The target was a DUF59 domain-containing protein.

Target sequence: MSRKKRDYAARNLARILKERTDPHGYPMNDEGIVRRLTISDEGDVKMWLKPKMAHCPCCLHDMLLLKEEIGSQRGVSSVKFKIVDIPGSEEWDAALS

Starting antibody Fv (each chain numbered sequentially; H: marks heavy-chain residues, L: light-chain residues, and target residues have no prefix): VH: QVQLVESGPGLVQPSQSLSITCTVSGFSSTFHIDHWVRQSPGKGLEWLGVIYSKGFAFYNAAFISRLSITKDNSKSQVFFKMNSLQPNDTAVYYCDRAVNPYPLIEYWGQGTLVTVSA VL: DVLMTQSPLSLPVSLGDQASISCRSSQTPPSKNSENLFEWYLQKPGQSPKLLIYKLSNRYYGVPDRFSGSGSGTDFTLKISRVEAEDLGVYYCFQIFLSSVTFGGGTKLEIK

In silico complex, binder last:
């Protein structure tokens, strides 16, 4: 089974997350935001995210932008976000789906 | 081809509620972000709130106590309800749409004038 | 709250002039992502506003290349290199700045 898709996806995600901050200036690689990340051999990306503020249109909007940026990368077949550790996480999950 | 049309009551008495329906057509995307904005002669443009595809909404803090934005995707409609109207709520009310994260506001509705009698 | 201040309130021009419209945020965005949530609109008389510039400097479809947007930090500028009659109207800036979502007060571009 080829892992070339996963290898491309992992490299691209590392590059994106290393350089990116949230709207409040916190690094995306900070454990406070990206809580977990998985990539399948088929290039299916799943990210568990905790927004810095639960009632912040800029934070939700920035996650929409991140999802689009990751989804355009070589090796990425799909992107799914799971919002954790805030009130209203299910509503955030729906907005990001 | 794309269209957003606001339908509201025109005239509202003080202290009453305002309901506006935005009917949307011509869009092929299932992703959309819908904003409500009003325009008054003395205050220009004011952002009131936003609703995302699945019904999650954020509100301008000045309006959050009396404003509700909801939607029915099966009818392609967005609903705006604001309580306790006063004469300074007289404005043209717009529903606006984006179908991607950029631009933030891509399409503006025609607007509907709401006058609150003195 | 973050305030967006536009200047001038009124900008009288002759056709063919260069025009420059300023929008200033009362606070510095804490990140480039926040800075990029910035747009310009034109509202012609009797019409709804229409998008001109998004993401600071990107022209929307159909917007002539005589329009250019720029800015960083607290200061944002829309320039029109050669004003034409179709450019007359009121220009608004717009920003999503953390929890504050605000329009500028408008700049009316009009004939001298």
């Amino acid at each position: 089974m080829s892992r070339k898709k996963r290898d491309y996806a992992a490299r691209n995600l590392a590059r994106i997350l290393k350089e990116r901050t949230d709207p409040h200036g916190y690094p995306m690689n900070d454990e406070g935001i990206v809580r977990r990340l998985t990539i399948s051999d088929e290039g299916d990306v799943k990210m568990w995210l905790k927004p810095k503020m639960a009632h912040c249109p800029c934070c939700l909007h920035d996650m929409l932008l991140l999802k689009e940026e990751i989804g355009s990368q070589r090796g990425v077949s799909s992107v799914k976000f799971k919002i954790v550790d805030i009130p209203g996480s299910e509503e955030w999950d729906a907005a990001l789906s | 081809q794309v269209q957003l049309v606001e339908s509201g009551p025109g005239l509202v008495q003080p202290s009453q509620s305002l309901s506006i329906t935005c009917t949307v057509s011509g869009f092929s995307s299932t992703f959309h972000i819908d904003h409500w904005v009003r325009q008054s002669p003395g205050k220009g443009l004011e952002w009131l709130g936003v609703i995302y595809s699945k019904g999650f909404a954020f509100y301008n803090a000045a309006f959050i106590s009396r404003l509700s934005i909801t939607k029915d995707n099966s009818k392609s409609q967005v609903f705006f309800k604001m309580n306790s109207l006063q004469p300074n709520d007289t404005a043209v009310y717009y529903c606006d749409r984006a179908v991607n994260p950029y631009p933030l506001i891509e399409y503006w509705g025609q607007g509907t004038l709401v006058t609150v009698s003195a | 709250d973050v305030l967006m201040t536009q200047s001038p309130l009124s900008l009288p021009v002759s056709l063919g002039d260069q025009a420059s419209i300023s929008c200033r945020s009362s606070q510095t965005p804490p990140s480039k992502n926040s800075e990029n949530l910035f747009e310009w609109y034109l509202q012609k008389p009797g019409q709804s506003p229409k998008l001109l510039i998004y993401k600071l400097s990107n022209r929307y479809y159909g917007v002539p290349d005589r329009f250019s947007g720029s800015g960083s930090g607290t200061d944002f500028t829309l320039k029109i290199s050669r004003v034409e009659a179709e450019d007359l109207g009121v220009y608004y800036c717009f920003q999503i700045f953390l929890s504050s979502v605000t329009f500028g007060g408008g700049t009316k571009l009009e004939i001298k």

All structures and changes in binding described here came from computation, not measurement.

The first variant paired H:Y52E with H:F58N and was a far poorer predicted binder than the starting design, which remained the template. In CDR-H2, H:Y52 had rested against target L60, L64 and A95, while H:F58 covered H55, C56, P57 and L60. The variant could not be placed reliably on the target. Charged and polar groups probably suited this largely nonpolar patch less than aromatic rings did, though the mutations' effects could not be separated.

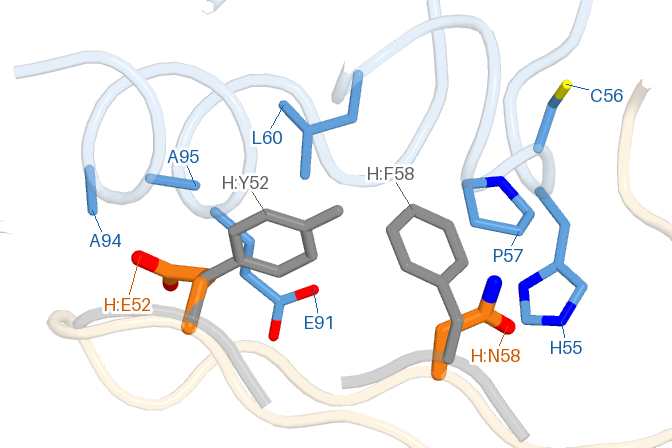
H:Y52E and H:F58N laid onto the template's pose near target P57, L60 and A95, with old side chains gray, new ones orange and target residues blue. Only one of the repeated predictions is pictured each time, with dashes for its possible hydrogen bonds; the text follows the consensus of the predictions, so the two can differ.

H:F58S alone ranked lower than the template. No dependable pose emerged, but serine was presumably too small and polar to replace a ring lying across target P57 and L60.

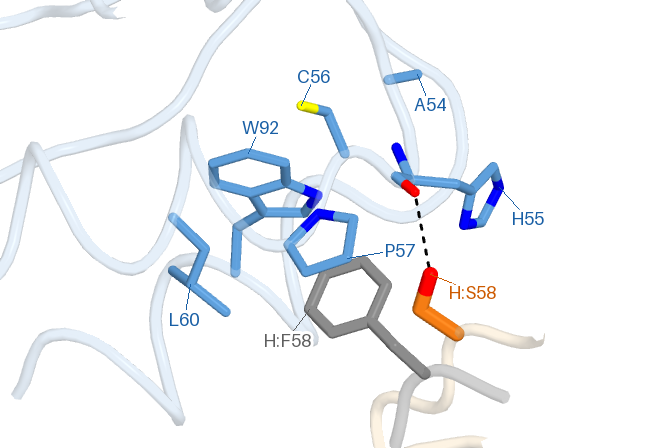
H:F58S beside target H55, C56, P57 and L60.

Combining H:Y52F, H:F58P, H:L104R and L:I96V gave a much poorer predicted binder. Besides altering the same CDR-H2 aromatics, it put a charge where H:L104 had touched target H61 and shortened the CDR-L3 side chain next to C58. Its binding mode was uncertain. Losing the H:F58 ring may have contributed, but no single mutation could be blamed.

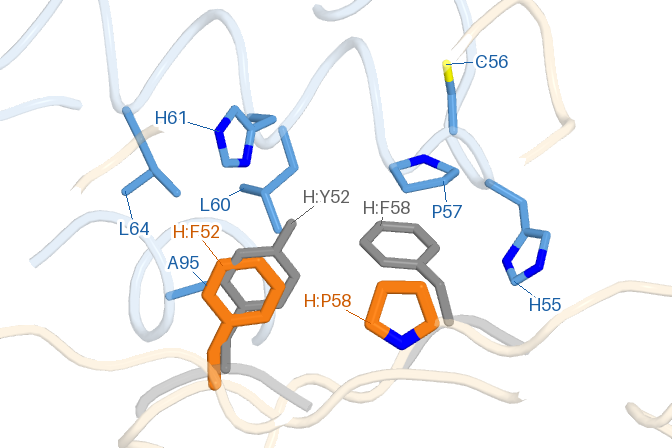
H:Y52F and H:F58P laid onto the template's pose near target P57, L60, L64 and A95.

With L:V101I, the ranking was essentially unchanged. The CDR-L3 valine had only grazed target P57, and the longer isoleucine settled against it. That added nonpolar contact brought no clear benefit, so the template kept valine.

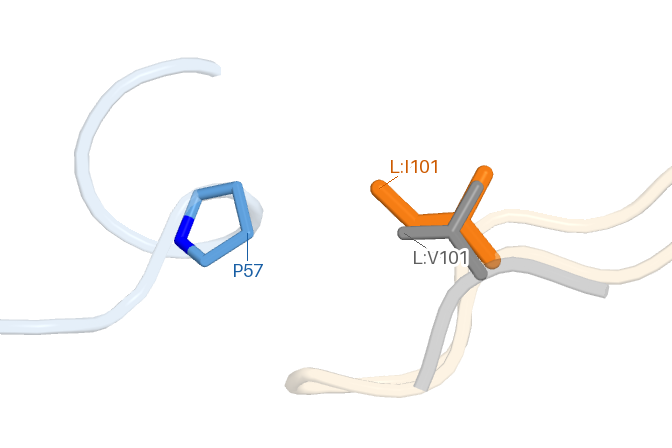
L:V101I next to target P57.

H:F58I made a poorer predicted binder. Like the serine variant, it had no trustworthy pose. Since isoleucine is nonpolar, hydrophobicity alone seemed insufficient here, and the surface around target P57 and L60 probably favored the reach and flat face of phenylalanine.

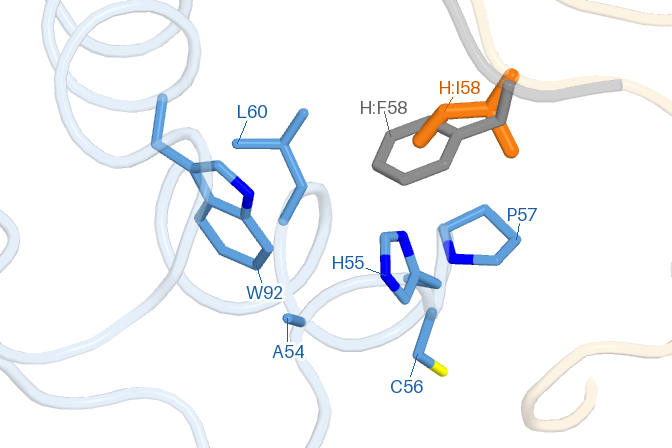
H:F58I beside target H55, P57, L60 and W92.

H:P103T, in CDR-H3, ranked far higher and became the template. Neither proline nor threonine made a consistent contact with the target. Elsewhere, H:I33 and H:Y52 came against target H61, with the tyrosine also hydrogen bonding to it. Meanwhile H:Y52 left L64, H:F56 left A95, and H:K54 lost its hydrogen bond to S97. Replacing proline frees the backbone and restores an amide NH, so the gain may have come indirectly through loop shape.

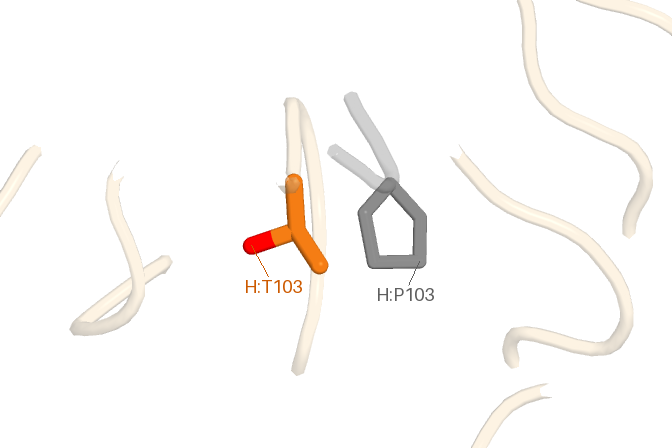
H:P103T, with no target residue near enough to be drawn.

L:N33W, in CDR-L1, was a poorer predicted binder than this new template. Asparagine had hydrogen bonded to the backbone of target T21, whereas tryptophan lay along E19, R20 and T21. H:I33 and H:Y52 lost hold of H61, although H:P101 regained H61 and L64, and L:L98 regained C58. A bulky ring was perhaps a poor exchange for a hydrogen bond on this polar loop.

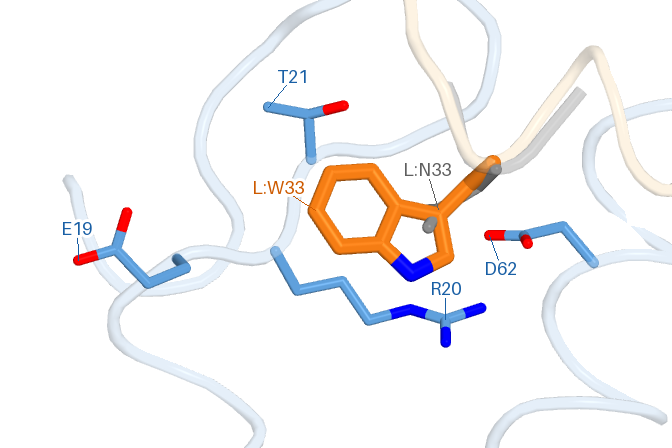
L:N33W near target E19, R20, T21 and D62.

The L:S31Y variant ranked lower. Serine had hydrogen bonded to target T21 and the D22 backbone while touching P23. Tyrosine instead leaned on D22, P23 and D62 and hydrogen bonded to D62. Again H:I33 and H:Y52 left H61 as H:P101 engaged it. In this template, the new interactions apparently did not repay those given up.

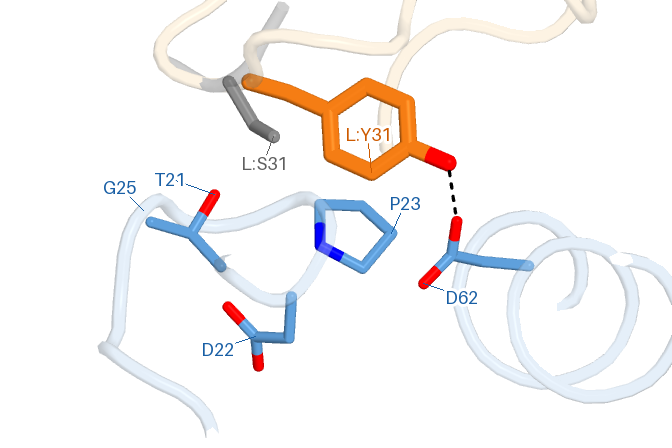
L:S31Y near target T21, D22, P23 and D62.

Together, L:S31Y and L:N33W produced a poorer predicted binder. Tryptophan now occupied target T21, D22, P23 and D62, leaving tyrosine only brushing T21. The hydrogen bonds of the original serine and asparagine were gone, as were the H61 contacts of H:I33 and H:Y52. The rings appeared to compete for the same patch.

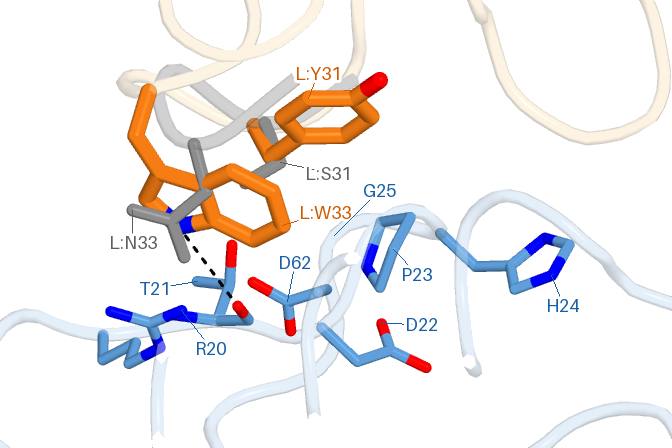
L:S31Y and L:N33W beside target T21, D22, P23 and D62.

A variant carrying H:F58L, H:Y102F, L:S31D and L:L98Y ranked far lower. In the template, H:F58 had spanned target H55, C56, P57, L60 and W92, H:Y102 had met E68, L:S31 had bonded to T21 and D22, and L:L98 had covered P23 and H24. The new contacts could not be modelled with confidence. Loss of the H:F58 ring and an aspartate placed near acidic D22 were both plausible, unseparated causes.

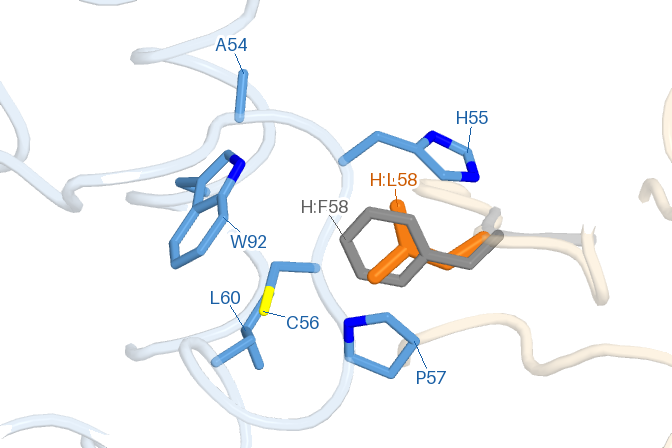
H:F58L beside target H55, P57, L60 and W92.

H:F31W with H:K54Q ranked about level with the template and was not kept. In CDR-H1, tryptophan preserved the phenylalanine's contact with target L64 and added a hydrogen bond to the A95 backbone. Glutamine touched A94 as lysine had. H:P101 gained L64 while H:I33 lost H61, in what looked like an even trade.

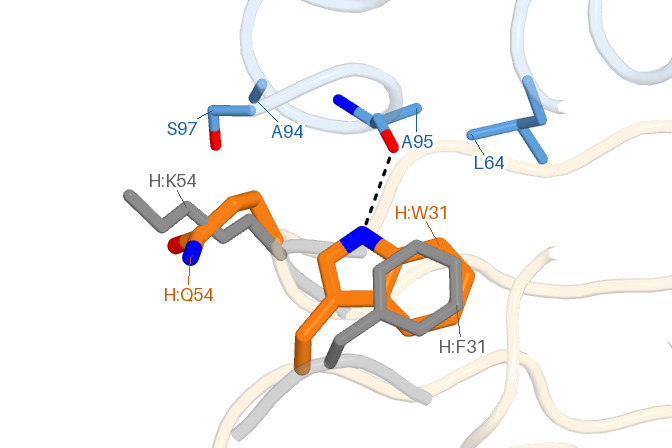
H:F31W and H:K54Q near target L64, A94, A95 and S97.

The set H:F56G, L:P30F, L:S31Y and L:S34F yielded a better predicted binder, which became the template. Glycine gave up the ring's contacts with target L60, E91 and W92, but its backbone and that of H:A57 hydrogen bonded to E91, suggesting a closer approach by CDR-H2. L:F30 touched H24 as proline had, and L:F34 found no lasting partner where serine had skimmed P23. L:Y31 again exchanged the serine's hydrogen bonds for bonding to D62. H:K54 reached S97, and H:Y52 returned to L64 as it and H:I33 left H61, so those H61 contacts were evidently dispensable. Because L:S31Y alone had ranked lower, the gain seemed to require at least one accompanying mutation.

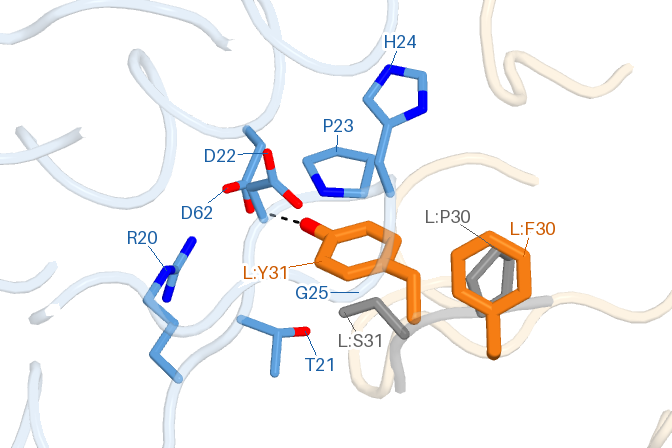
L:P30F and L:S31Y near target D22, P23, H24 and D62.

On this template, L:N33W ranked far lower. Asparagine had been at the fringe of target R20 and D62, and tryptophan pressed against R20. L:F34 picked up P23 and D62, but H:G56 lost its bond to E91, H:P101 left L65, and H:L104 left H61. The added bulk may have shifted the Fv at the heavy chain's expense.

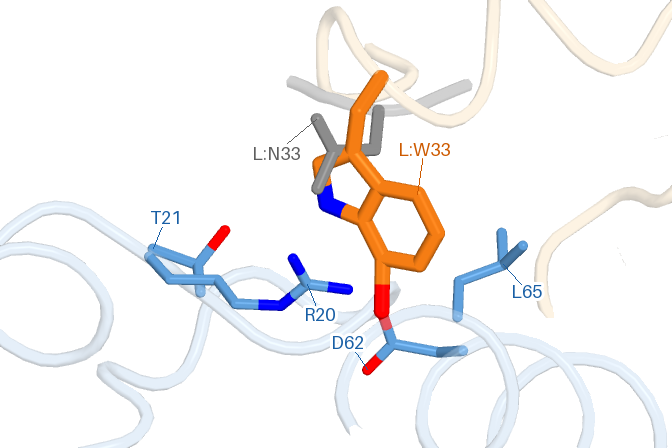
L:N33W near target R20, T21, D62 and L65.

L:I96M and L:L98P, both in CDR-L3, made a better predicted binder and were carried into the template. Methionine kept the isoleucine's contacts with target P57 and C58 and extended to H61. Proline met P23, H24 and C58, where leucine had met only H24. H:W47 and H:F58 closed on P57 as L:V101 left it, and H:I64 reached H55. A flexible side chain and a compact ring probably fitted this surface more closely, though their separate shares were unknown.

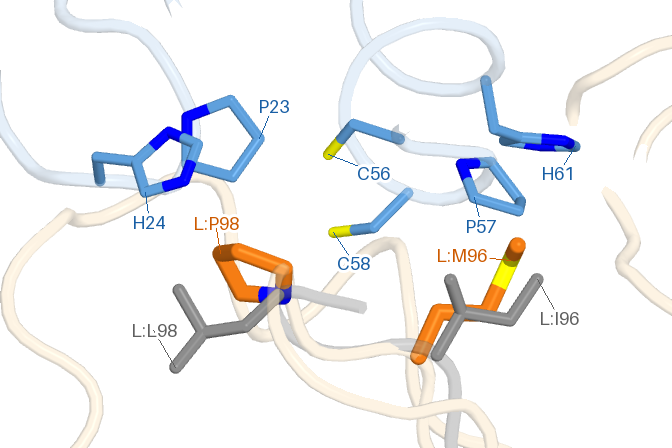
L:I96M and L:L98P beside target P23, H24, P57, C58 and H61.

Introducing L:F30P, L:Y31H, L:F97Y and L:P98G left the ranking about where it was, and the template stood. L:P30 sat more firmly on target H24 and G25 than phenylalanine had, and also met P23. Histidine bonded to the E19 backbone in place of the tyrosine's bond to D62, which L:F34 now touched. L:Y97 stayed peripheral, glycine replaced proline's packing with a backbone hydrogen bond to P23, and H:Y102 lost its bond to E68. Gains and losses seemed to cancel.

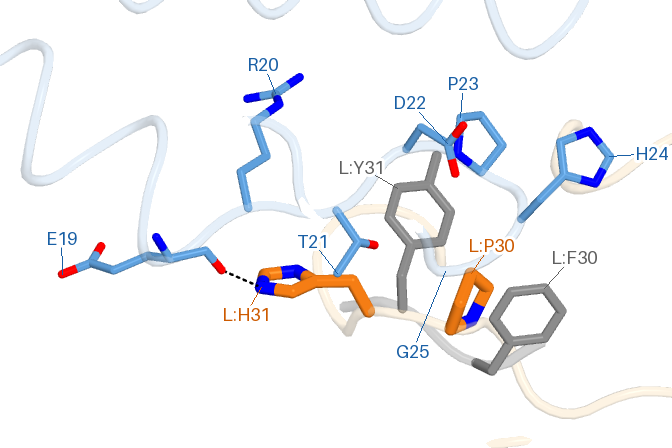
L:F30P and L:Y31H near target E19, T21, P23, H24 and G25.

H:G55L with L:F30M was a far poorer predicted binder. Glycine had formed a backbone-to-backbone hydrogen bond with target A95, whereas leucine scarcely reached E91. H:A57 lost its bond to E91, H:W47 left P57, and H:K54 moved from S97 to A94. Methionine, like phenylalanine, only skimmed the loop around H24, although the L:K32 backbone gained a bond to T21. Disturbance of the CDR-H2 turn seemed the likelier cause, but neither mutation was tried alone.

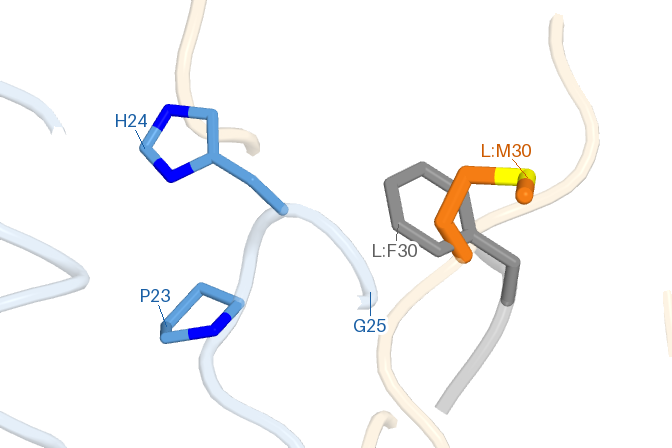
L:F30M near target P23, H24 and G25.

The best design overall carried H:F56G, H:P103T, L:P30F, L:S31Y, L:S34F, L:I96M and L:L98P. It was a far better predicted binder than the starting Fv, with a confidently modelled interface.

Final sequence: VH: QVQLVESGPGLVQPSQSLSITCTVSGFSSTFHIDHWVRQSPGKGLEWLGVIYSKGGAFYNAAFISRLSITKDNSKSQVFFKMNSLQPNDTAVYYCDRAVNPYTLIEYWGQGTLVTVSA VL: DVLMTQSPLSLPVSLGDQASISCRSSQTPFYKNFENLFEWYLQKPGQSPKLLIYKLSNRYYGVPDRFSGSGSGTDFTLKISRVEAEDLGVYYCFQMFPSSVTFGGGTKLEIK

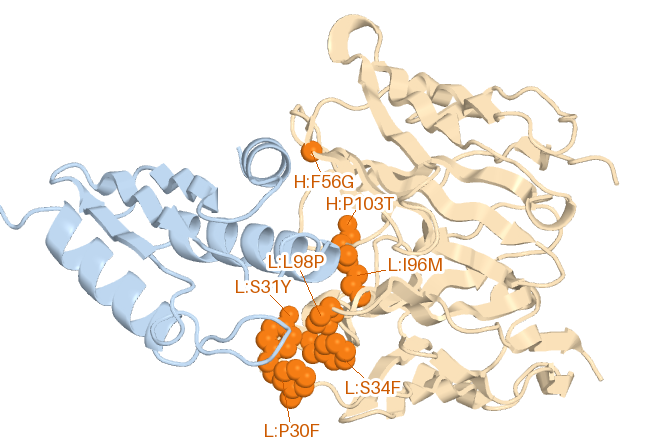
The final complex, with the target pale blue, the binder pale orange and side chains that differ from the start as orange spheres.

The predictions favored nonpolar cover over target P57, C58, L60, H61, L64 and L65. It came from aromatics at H:31, H:47, H:52 and H:58, supported by H:P101, H:L104, L:L37 and the paired L:M96 and L:P98. Phenylalanine at H:58 was the clearest preference, since every variant replacing it ranked lower. Around this core, they favored hydrogen bonds from a glycine-rich CDR-H2 backbone to H55, E91 and A95, and from H:Y102 to E68. Threonine was strongly preferred to proline at H:103, despite making no steady contact. The target loop from E19 to G25 accepted more than one light-chain arrangement, and tyrosine at L:31, bonded to D62, was favored only alongside other mutations. The predictions argued against small or aliphatic residues at H:58, tryptophan at L:33 and, less certainly, a charge at H:52 or bulk at H:55.